The target was the TfoX/Sxy family protein from Paracoccaceae, shown here as a sequence that may be only one domain of it.

Target sequence: MAHDEGVAELLRERLEGERFREQRMFGGLALMVEGHMVAGVLGESALFRPGRDRMEEALALPGVTPMTMGARTMGGFVAASPEALGDDATLDRLLALSLACIRALPPKA

Starting binder sequence: MTLKELIQIFGFAIEIAGEKDEELKEKFRKVLEIFEELADSGVSDDDEELKEAVEKATDEVMEELDQ

The predicted pose of the binder on its target:
Amino acid sequence: MAHDEGVAELLRERLEGERFREQRMFGGLALMVEGHMVAGVLGESALFRPGRDRMEEALALPGVTPMTMGARTMGGFVAASPEALGDDATLDRLLALSLACIRALPPKA
Amino acid sequence: MTLKELIQIFGFAIEIAGEKDEELKEKFRKVLEIFEELADSGVSDDDEELKEAVEKATDEVMEELDQ
């Protein structure tokens, strides 16, 4: 609870230039741009959506790994460690890649 | 990963599913509510049996999206 509050604030600050909405979930938070999830708060970490085409760029960043759950990888998504979130260059790049991804999708309401 | 974190990931998977298939989202939303209630009931964050159930549910969502 307290740890995801800091991540949420960080993401809100970096999305100030965007029209975004927050979607609350079980103890978590998804940040939505044009109806698509661009980032999600996951404890002290965060999930980002560079998309399948930008996975190599995202994974080259330090502290960034494929988003996995069970035996599957969520294609097009990455997890950013607390270390990655604390590095301004890494965080800004992840958001830029994720925004580029969702801007290529058809808008949703 | 803790049980809470796994449930959060399940929720993200369901939200992504809703981008393409609202019925799929609704189907699994009810499952998410059950997991949320169990987690709030005082179950350990390290309950391996429940963690495995959440992981399998997430796998199912992702499998249906990939078809």
């Amino acid at each position: 609870m307290a740890h995801d509050e800091g991540v949420a604030e960080l993401l809100r600050e970096r999305l100030e230039g965007e029209r975004f909405r927050e979607q609350r979930m079980f103890g978590g938070l998804a940040l939505m741009v044009e109806g698509h999830m661009v980032a999600g708060v996951l404890g002290e970490s965060a999930l980002f959506r560079p998309g399948r085409d930008r996975m190599e760029e995202a994974l080259a960043l330090p502290g960034v790994t494929p988003m996995t759950m069970g035996a599957r990888t969520m294609g097009g998504f990455v997890a950013a460690s607390p270390e990655a979130l604390g590095d301004d260059a890494t965080l800004d790049r992840l958001l830029a890649l994720s925004l580029a991804c969702i801007r290529a999708l058809p808008p949703k309401a | 990963m803790t049980l809470k974190e796994l449930i959060q990931i399940f929720g993200f998977a369901i939200e992504i599913a809703g981008e393409k298939d609202e019925e799929l989202k609704e189907k699994f939303r009810k499952v998410l509510e059950i997991f949320e209630e169990l987690a709030d009931s005082g179950v350990s964050d390290d309950d391996e049996e429940l963690k495995e159930a959440v992981e399998k549910a997430t796998d199912e969502v992702m499998e249906e999206l990939d078809q």

No binding was measured for this document: the structures, the contacts and the effects of every swap are all computed predictions.

## Mutant 1: Glu36Gln

The swap replaced Glu36, on the binder's second helix, where it packed against target Phe26. It was predicted to be neutral, and the parent sequence kept Glu36. Gln36 still packed on Phe26. Elsewhere, binder Ile16 exchanged target Met37 for Met74, while the Asp59 side chain gained a hydrogen bond to the backbone of target Ala71 but lost its packing on Arg72. Glutamine is close to glutamate in size, and Glu36 had no charged partner on the target, which probably explains why so little changed.

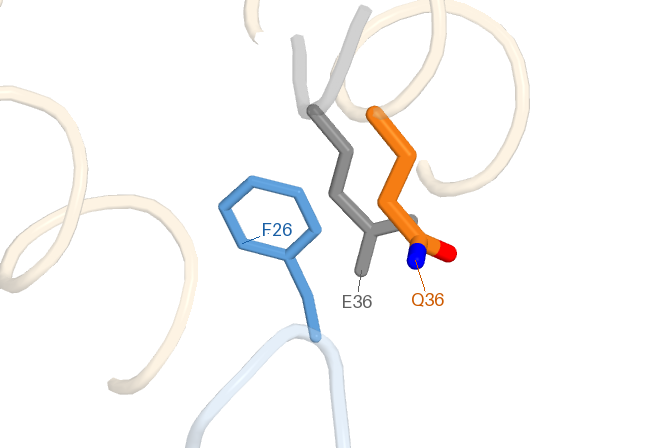
Glu36Gln beside target Phe26, with the old side chain in gray, the new one in orange and the target residue in blue. These views use one predicted model apiece and draw its polar contacts as dashes; the text follows the consensus of the predictions, so the two can differ.

## Mutant 2: Gln8Ala

Gln8, on the first helix, packed on target Gly27 and Leu42, and its side chain hydrogen-bonded to the backbone of Gly27. Swapping it for alanine was predicted to be helpful, so Ala8 entered the parent sequence. Ala8 kept only the packing on Gly27, and binder Glu15 lost its contact with target Met37. The contacts therefore do not account for the gain. One possibility is that a long side chain here cost more than its hydrogen bond returned.

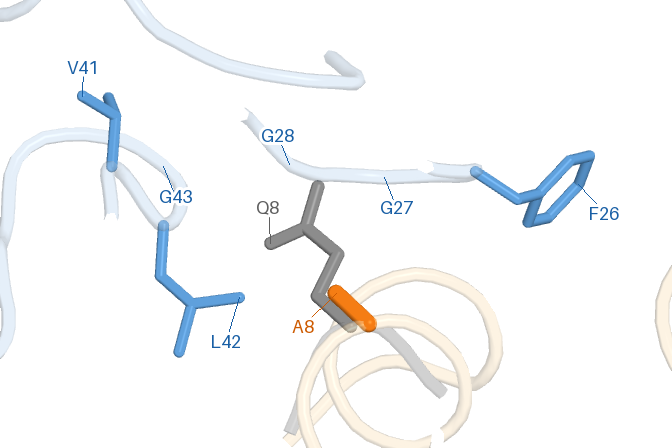
Gln8Ala, with target residues Phe26, Gly27, Gly28, Val41, Leu42 and Gly43.

## Mutant 3: Ile9His + Phe12Ile + Glu19Ile + Asp66Tyr

Three of these swaps fell on the first helix. Ile9 packed on target Leu42, Met67 and Met69. Phe12 filled a pocket formed by target Met25, Leu29, Ala30, Met37, Gly40, Leu42 and Leu47. Glu19 formed a salt bridge with target Arg49 and both packed on and hydrogen-bonded to His36. On the third helix, Asp66 formed a salt bridge with target Arg72.

The combination was predicted to be strongly harmful, and none of it was kept. The modelled complex was too uncertain for new contacts to be read. Losing two acidic residues that faced target arginines is a plausible cause, but four simultaneous swaps cannot be separated.

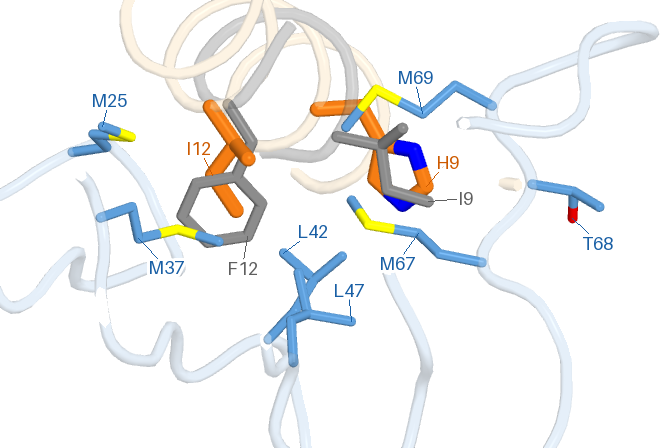
Phe12Ile and Ile9His, with target residues Met25, Met37, Leu42, Leu47, Met67, Thr68 and Met69.

## Mutant 4: Leu32Gly

Leu32, on the second helix, had no steady contact with the target. Its swap to glycine was predicted to be neutral, and Leu32 stayed in the parent sequence. Gly32 only grazed target Phe26. Binder Ile14 gained packing on Phe26, but Lys4 and Ala39 lost theirs, and Ala8 moved off Gly27. These small gains and losses may simply have offset one another.

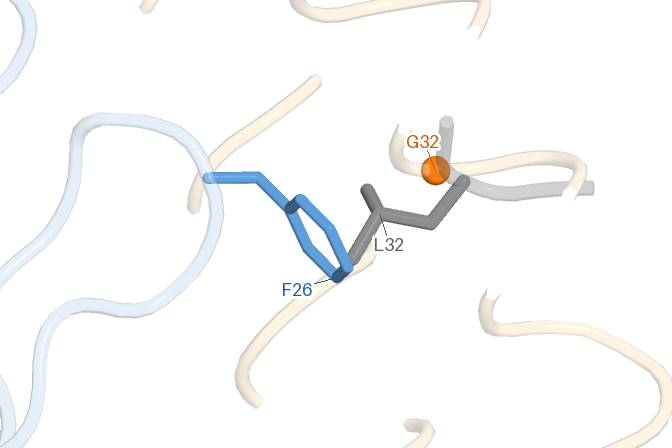
Leu32Gly beside target Phe26.

## Mutant 5: Glu19Asn + Met62Glu

Glu19 again contributed its salt bridge with target Arg49 and its contacts with His36. Met62, on the third helix, packed on target Arg72 and Met74. Together the swaps were predicted to be strongly harmful, and both were dropped. Once more the model gave no reliable placement, so the new contacts are unknown. Asparagine is polar but carries no charge to pair with Arg49, a likely weakness, although the share due to Glu62 cannot be isolated.

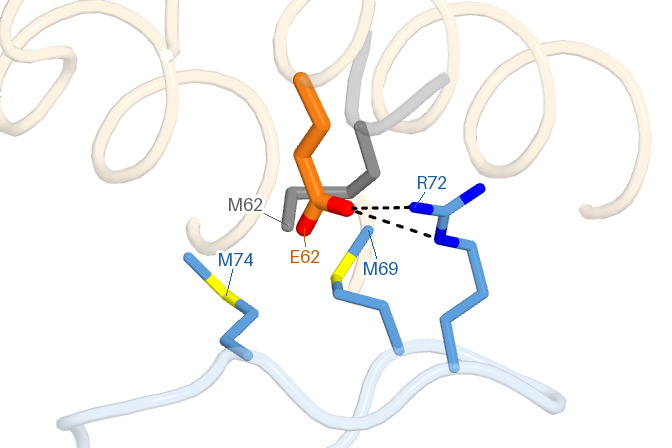
Met62Glu, with target residues Met69, Arg72 and Met74.

## Mutant 6: Glu15Ile + Met62Phe

Glu15, on the first helix, hydrogen-bonded to target Gln23 and packed on Met25. Met62 sat against target Arg72 and Met74. This pair was predicted to be helpful, and both swaps joined the parent sequence. Ile15 packed on target Gln23, Met25 and Met32, while Phe62 kept the earlier contacts and added Met69. Binder Ile16 also reached Met69. More hydrophobic surface against the target's methionines probably helped, though the two swaps were not tested apart.

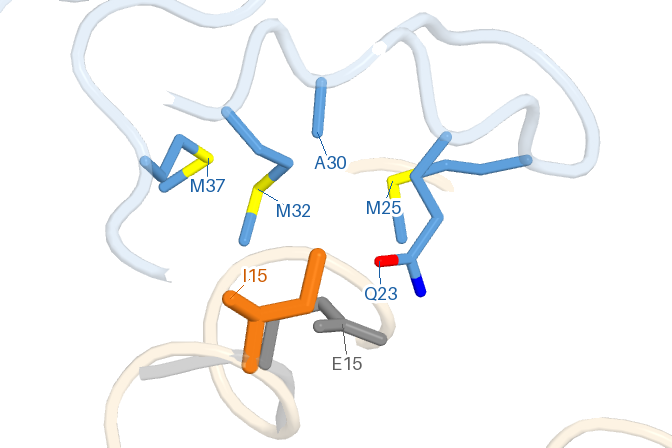
Glu15Ile, with target residues Gln23, Met25, Ala30, Met32 and Met37.

## Mutant 7: Ala39Glu + Asp40Asn + Phe62Gln + Asp66Glu

Ala39 packed on target Phe26, which Asp40 only brushed. Phe62 covered target Met69, Arg72 and Met74, and Asp66 held a salt bridge with Arg72. The four swaps were predicted to be harmful, and the parent sequence was left unchanged.

Glu39 still packed on Phe26, Asn40 now did so too, and Glu66 preserved the salt bridge. Gln62 kept Arg72 and Met74 but traded its packing on Met69 for a side-chain hydrogen bond to that residue's backbone. The loss of the aromatic ring at position 62 is the most visible candidate cause, but it was not isolated.

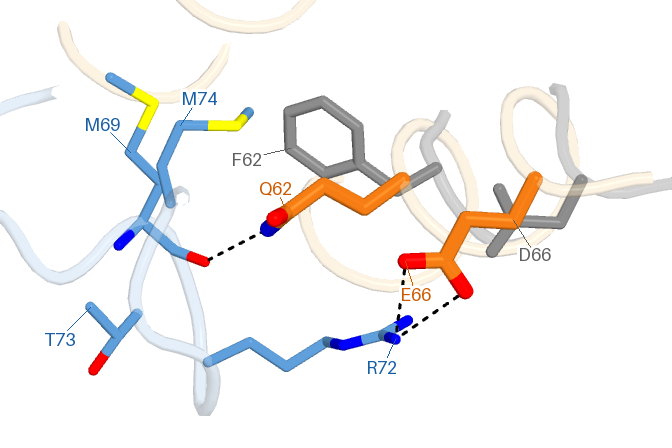
Phe62Gln and Asp66Glu, with target residues Met69, Arg72, Thr73 and Met74.

## Mutant 8: Leu32Gly

This swap was made again, now with Ile15 and Phe62 in the parent sequence. Leu32 still had no steady target contact. This time glycine was predicted to be helpful, and it was carried forward.

Gly32 itself merely grazed target Phe26. Around it, binder Phe10 gained Phe26, Phe12 gained Gly28 and Ile14 gained Met25. Lys4 lost Phe26, and Ala8 lost both Gly27 and a backbone-to-backbone hydrogen bond with Phe26. Removing a bulky side chain may have let neighbouring residues settle differently, with a benefit that depended on the rest of the sequence.

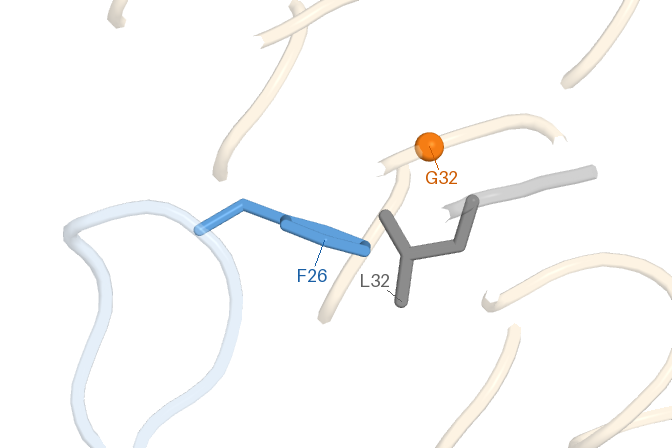
Leu32Gly beside target Phe26, in the parent sequence carrying Ile15 and Phe62.

## Mutant 9: Phe12Leu + Ile16Val

Phe12 packed on target Gly28, Leu29, Ala30, Met37, Gly40, Val41, Leu42 and Leu47. Ile16, one turn along the same helix, packed on Met37, Met69 and Phe77. Shortening both was predicted to be harmful, and the parent sequence retained Phe12 and Ile16.

Leu12 lost Val41 and Leu47, while Val16 exchanged Met69 for Met74. Binder Leu6 and Glu55 gained Met69, and Asp59 gained Arg72; in return, Glu5 lost Leu42, Phe10 lost Phe26 and Arg29 lost Met25. The smaller side chains probably filled the hydrophobic pocket less completely.

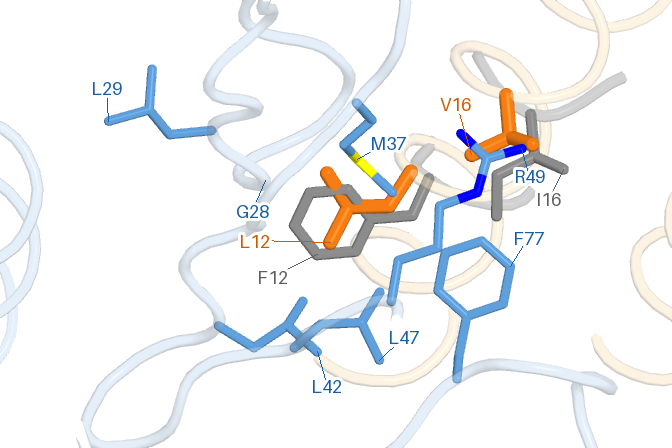
Phe12Leu and Ile16Val, with target residues Gly28, Leu29, Met37, Leu42, Leu47, Arg49 and Phe77.

## Mutant 10: Phe12Leu + Ile16Val + Asp59Gln + Val61Leu

The same two swaps returned with two more on the third helix. Asp59 packed on target Gly70 and Ala71 and hydrogen-bonded to the backbone of Ala71; Val61 had no steady target contact. The set was predicted to be helpful, and all four swaps entered the parent sequence.

Leu12 now lost only Val41, and Val16 packed on Met37, Met74 and Phe77. The Gln59 side chain hydrogen-bonded to the backbone of target Met69 and packed on Met69 and Arg72. Leu61 still touched nothing steadily. Binder Leu6 gained Met69, and Ile14 and Arg29 gained Phe26, while Glu5, Phe10 and Thr58 each lost a contact. Against the previous mutant, the difference lay in Gln59 and Leu61 together; glutamine's longer reach is a reasonable explanation, but not an isolated one.

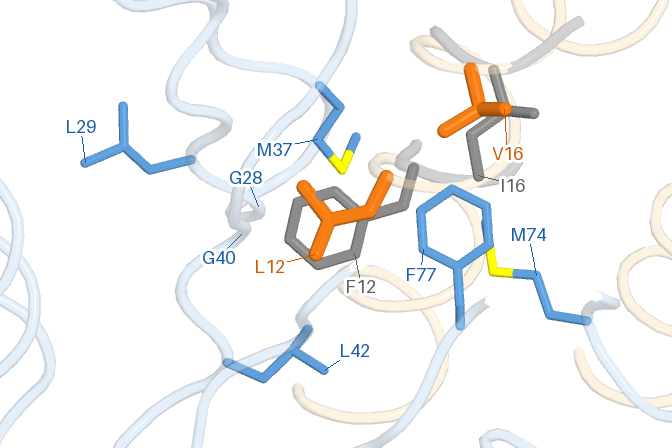
Phe12Leu and Ile16Val, with target residues Gly28, Leu29, Met37, Gly40, Leu42, Met74 and Phe77.

## Mutant 11: Met1Val + Glu63Lys

Met1 barely reached target Met69, whereas Glu63, on the third helix, packed on Arg72 and formed a salt bridge with it. The two swaps were predicted to be neutral, and neither was adopted. Val1 had no steady contact. Lys63 still packed on Arg72, but with like charges close together. That should be unfavorable, so the contacts do not explain why the pair appeared harmless.

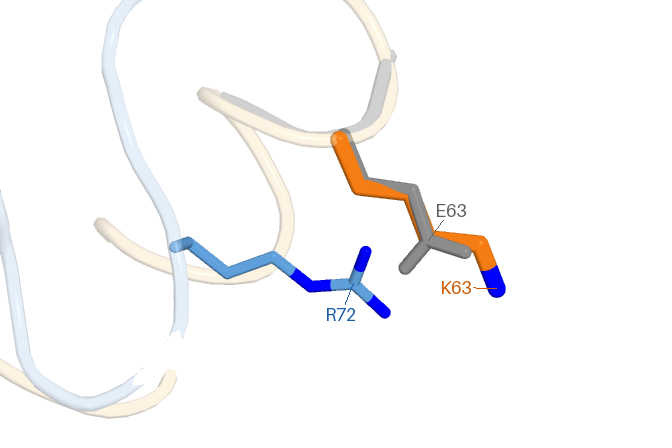
Glu63Lys beside target Arg72.

## Mutant 12: Leu12Phe

This swap restored phenylalanine at position 12, where leucine packed on target Gly28, Leu29, Ala30, Met37, Gly40, Leu42 and Leu47. It was predicted to be strongly harmful, and Leu12 stayed. Phe12 kept all those contacts and regained Val41, and binder Glu5 regained Leu42. However, Ile14 and Arg29 lost Phe26, and Ile15 lost Ala30. The larger ring may have disturbed its neighbours in this altered setting, though the contacts alone do not explain so large an effect.

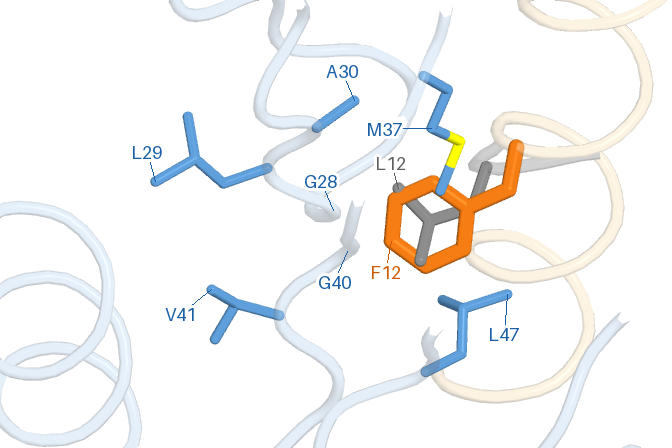
Leu12Phe, with target residues Gly28, Leu29, Ala30, Met37, Gly40, Val41 and Leu47.

## Mutant 13: Gly32Gln

Gly32 only skimmed target Phe26. Replacing it with glutamine was predicted to be strongly harmful, so glycine was retained. Gln32 made no steady target contact. Binder Lys4 gained Phe26, Ala8 gained Gly27 and Leu12 gained Met25, but Leu12 lost Gly28 and Leu29, and Ile14 lost Met25. Added bulk at this position may have shifted the first helix's packing.

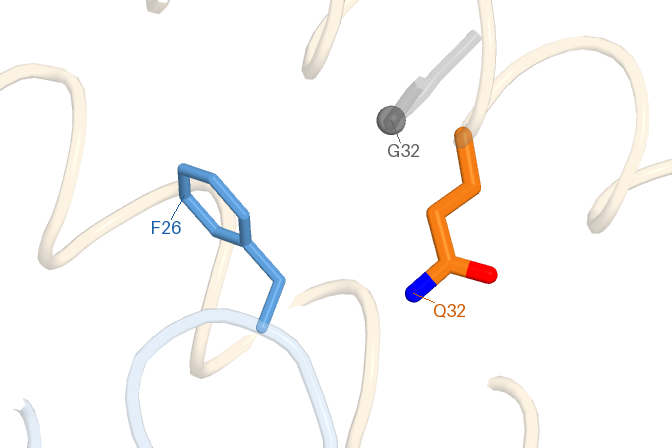
Gly32Gln beside target Phe26.

## Mutant 14: Ala8Asp

Ala8 lightly touched target Phe26, Gly27, Gly28 and Leu42. Its swap to aspartate was predicted to be neutral, and alanine remained. Asp8 packed on Gly27 and Gly28; binder Met1 gained Met69, while Arg29 lost Phe26. Aspartate is still fairly short, which may be why it was tolerated.

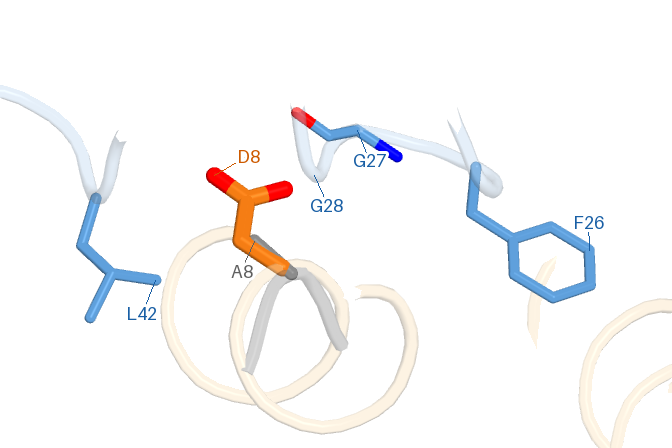
Ala8Asp, with target residues Phe26, Gly27, Gly28 and Leu42.

## Mutant 15: Glu55Ile

Glu55, on the third helix, packed on target Met69. Isoleucine was predicted to be neutral there, and the parent sequence kept Glu55. Ile55 packed on the same methionine. Glu55 had no charged partner on the target, so losing its charge probably mattered little.

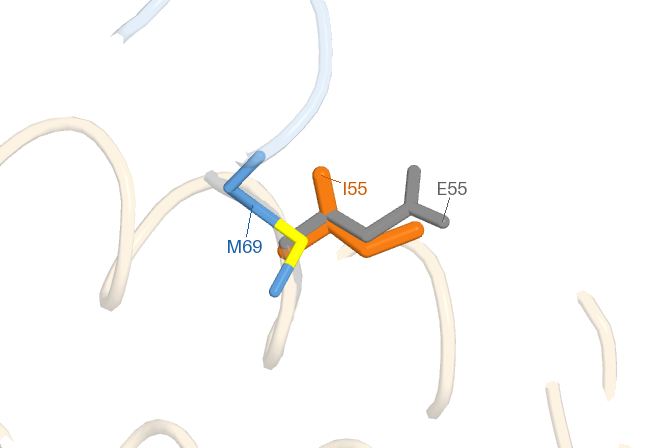
Glu55Ile beside target Met69.

## Mutant 16: Gly32Asp + Phe62Asp

Gly32 grazed target Phe26, while Phe62 packed on Thr68, Met69, Arg72, Thr73 and Met74. The double swap was predicted to be strongly harmful, and both residues were kept. Asp32 had no steady contact, and Asp62 retained only a salt bridge with Arg72. The binder also shifted on the target: Leu6 lost Met69 and Leu12 lost Gly28 and Leu29, while Lys4 gained Phe26 and Ala8 gained Gly27. One new charge pair probably could not replace the broad packing of Phe62, although Asp32 may have contributed.

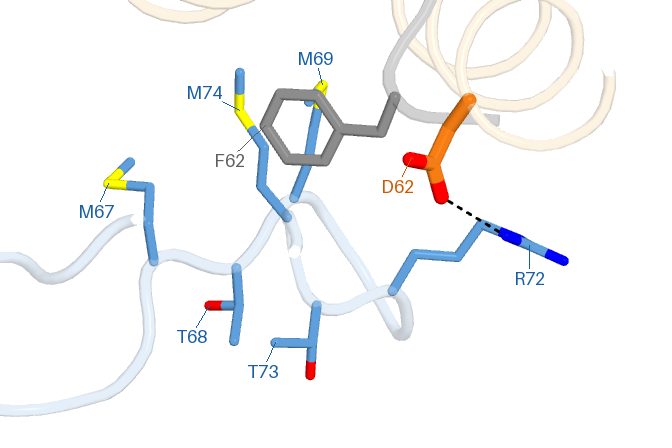
Phe62Asp, with target residues Met67, Thr68, Met69, Arg72, Thr73 and Met74.

## The best sequence and what the target favors

Mutant 10 was the best overall and was predicted to be strongly helpful relative to the starting sequence. It combined Gln8Ala, Phe12Leu, Glu15Ile, Ile16Val, Leu32Gly, Asp59Gln, Val61Leu and Met62Phe.

Final binder sequence: MTLKELIAIFGLAIIVAGEKDEELKEKFRKVGEIFEELADSGVSDDDEELKEAVEKATQELFEELDQ

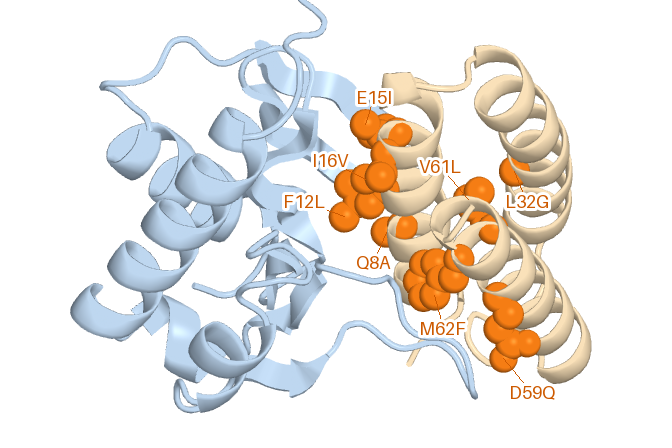
The whole final complex, with the target in pale blue, the binder in pale orange and the side chains that differ from the start as orange spheres.

The predictions favor a hydrophobic stripe along the binder's first helix. Ile9, Leu12, Ile15 and Val16 cover target residues including Met25, Met37, Leu42, Met69 and Phe77. The best residue at position 12 depends on its surroundings: leucine was favored only alongside the third-helix changes, and restoring phenylalanine there was harmful. Position 8 favors a short side chain.

At the end of this stripe, an acidic residue at position 19 is the safest choice, facing target His36 and Arg49. Both mutants that lost it fared badly, though always with other swaps. On the third helix, the predictions favor an aromatic residue at position 62 over Met69, Arg72 and Met74; polar or acidic replacements did poorly, but never alone. Gln59 looks useful beside Met69, with its credit shared with Leu61.

Glycine is favored at position 32 in the final setting, and glutamine there is best avoided. Positions 36 and 55 appear more forgiving, as does position 63, where the neutral result remains unexplained.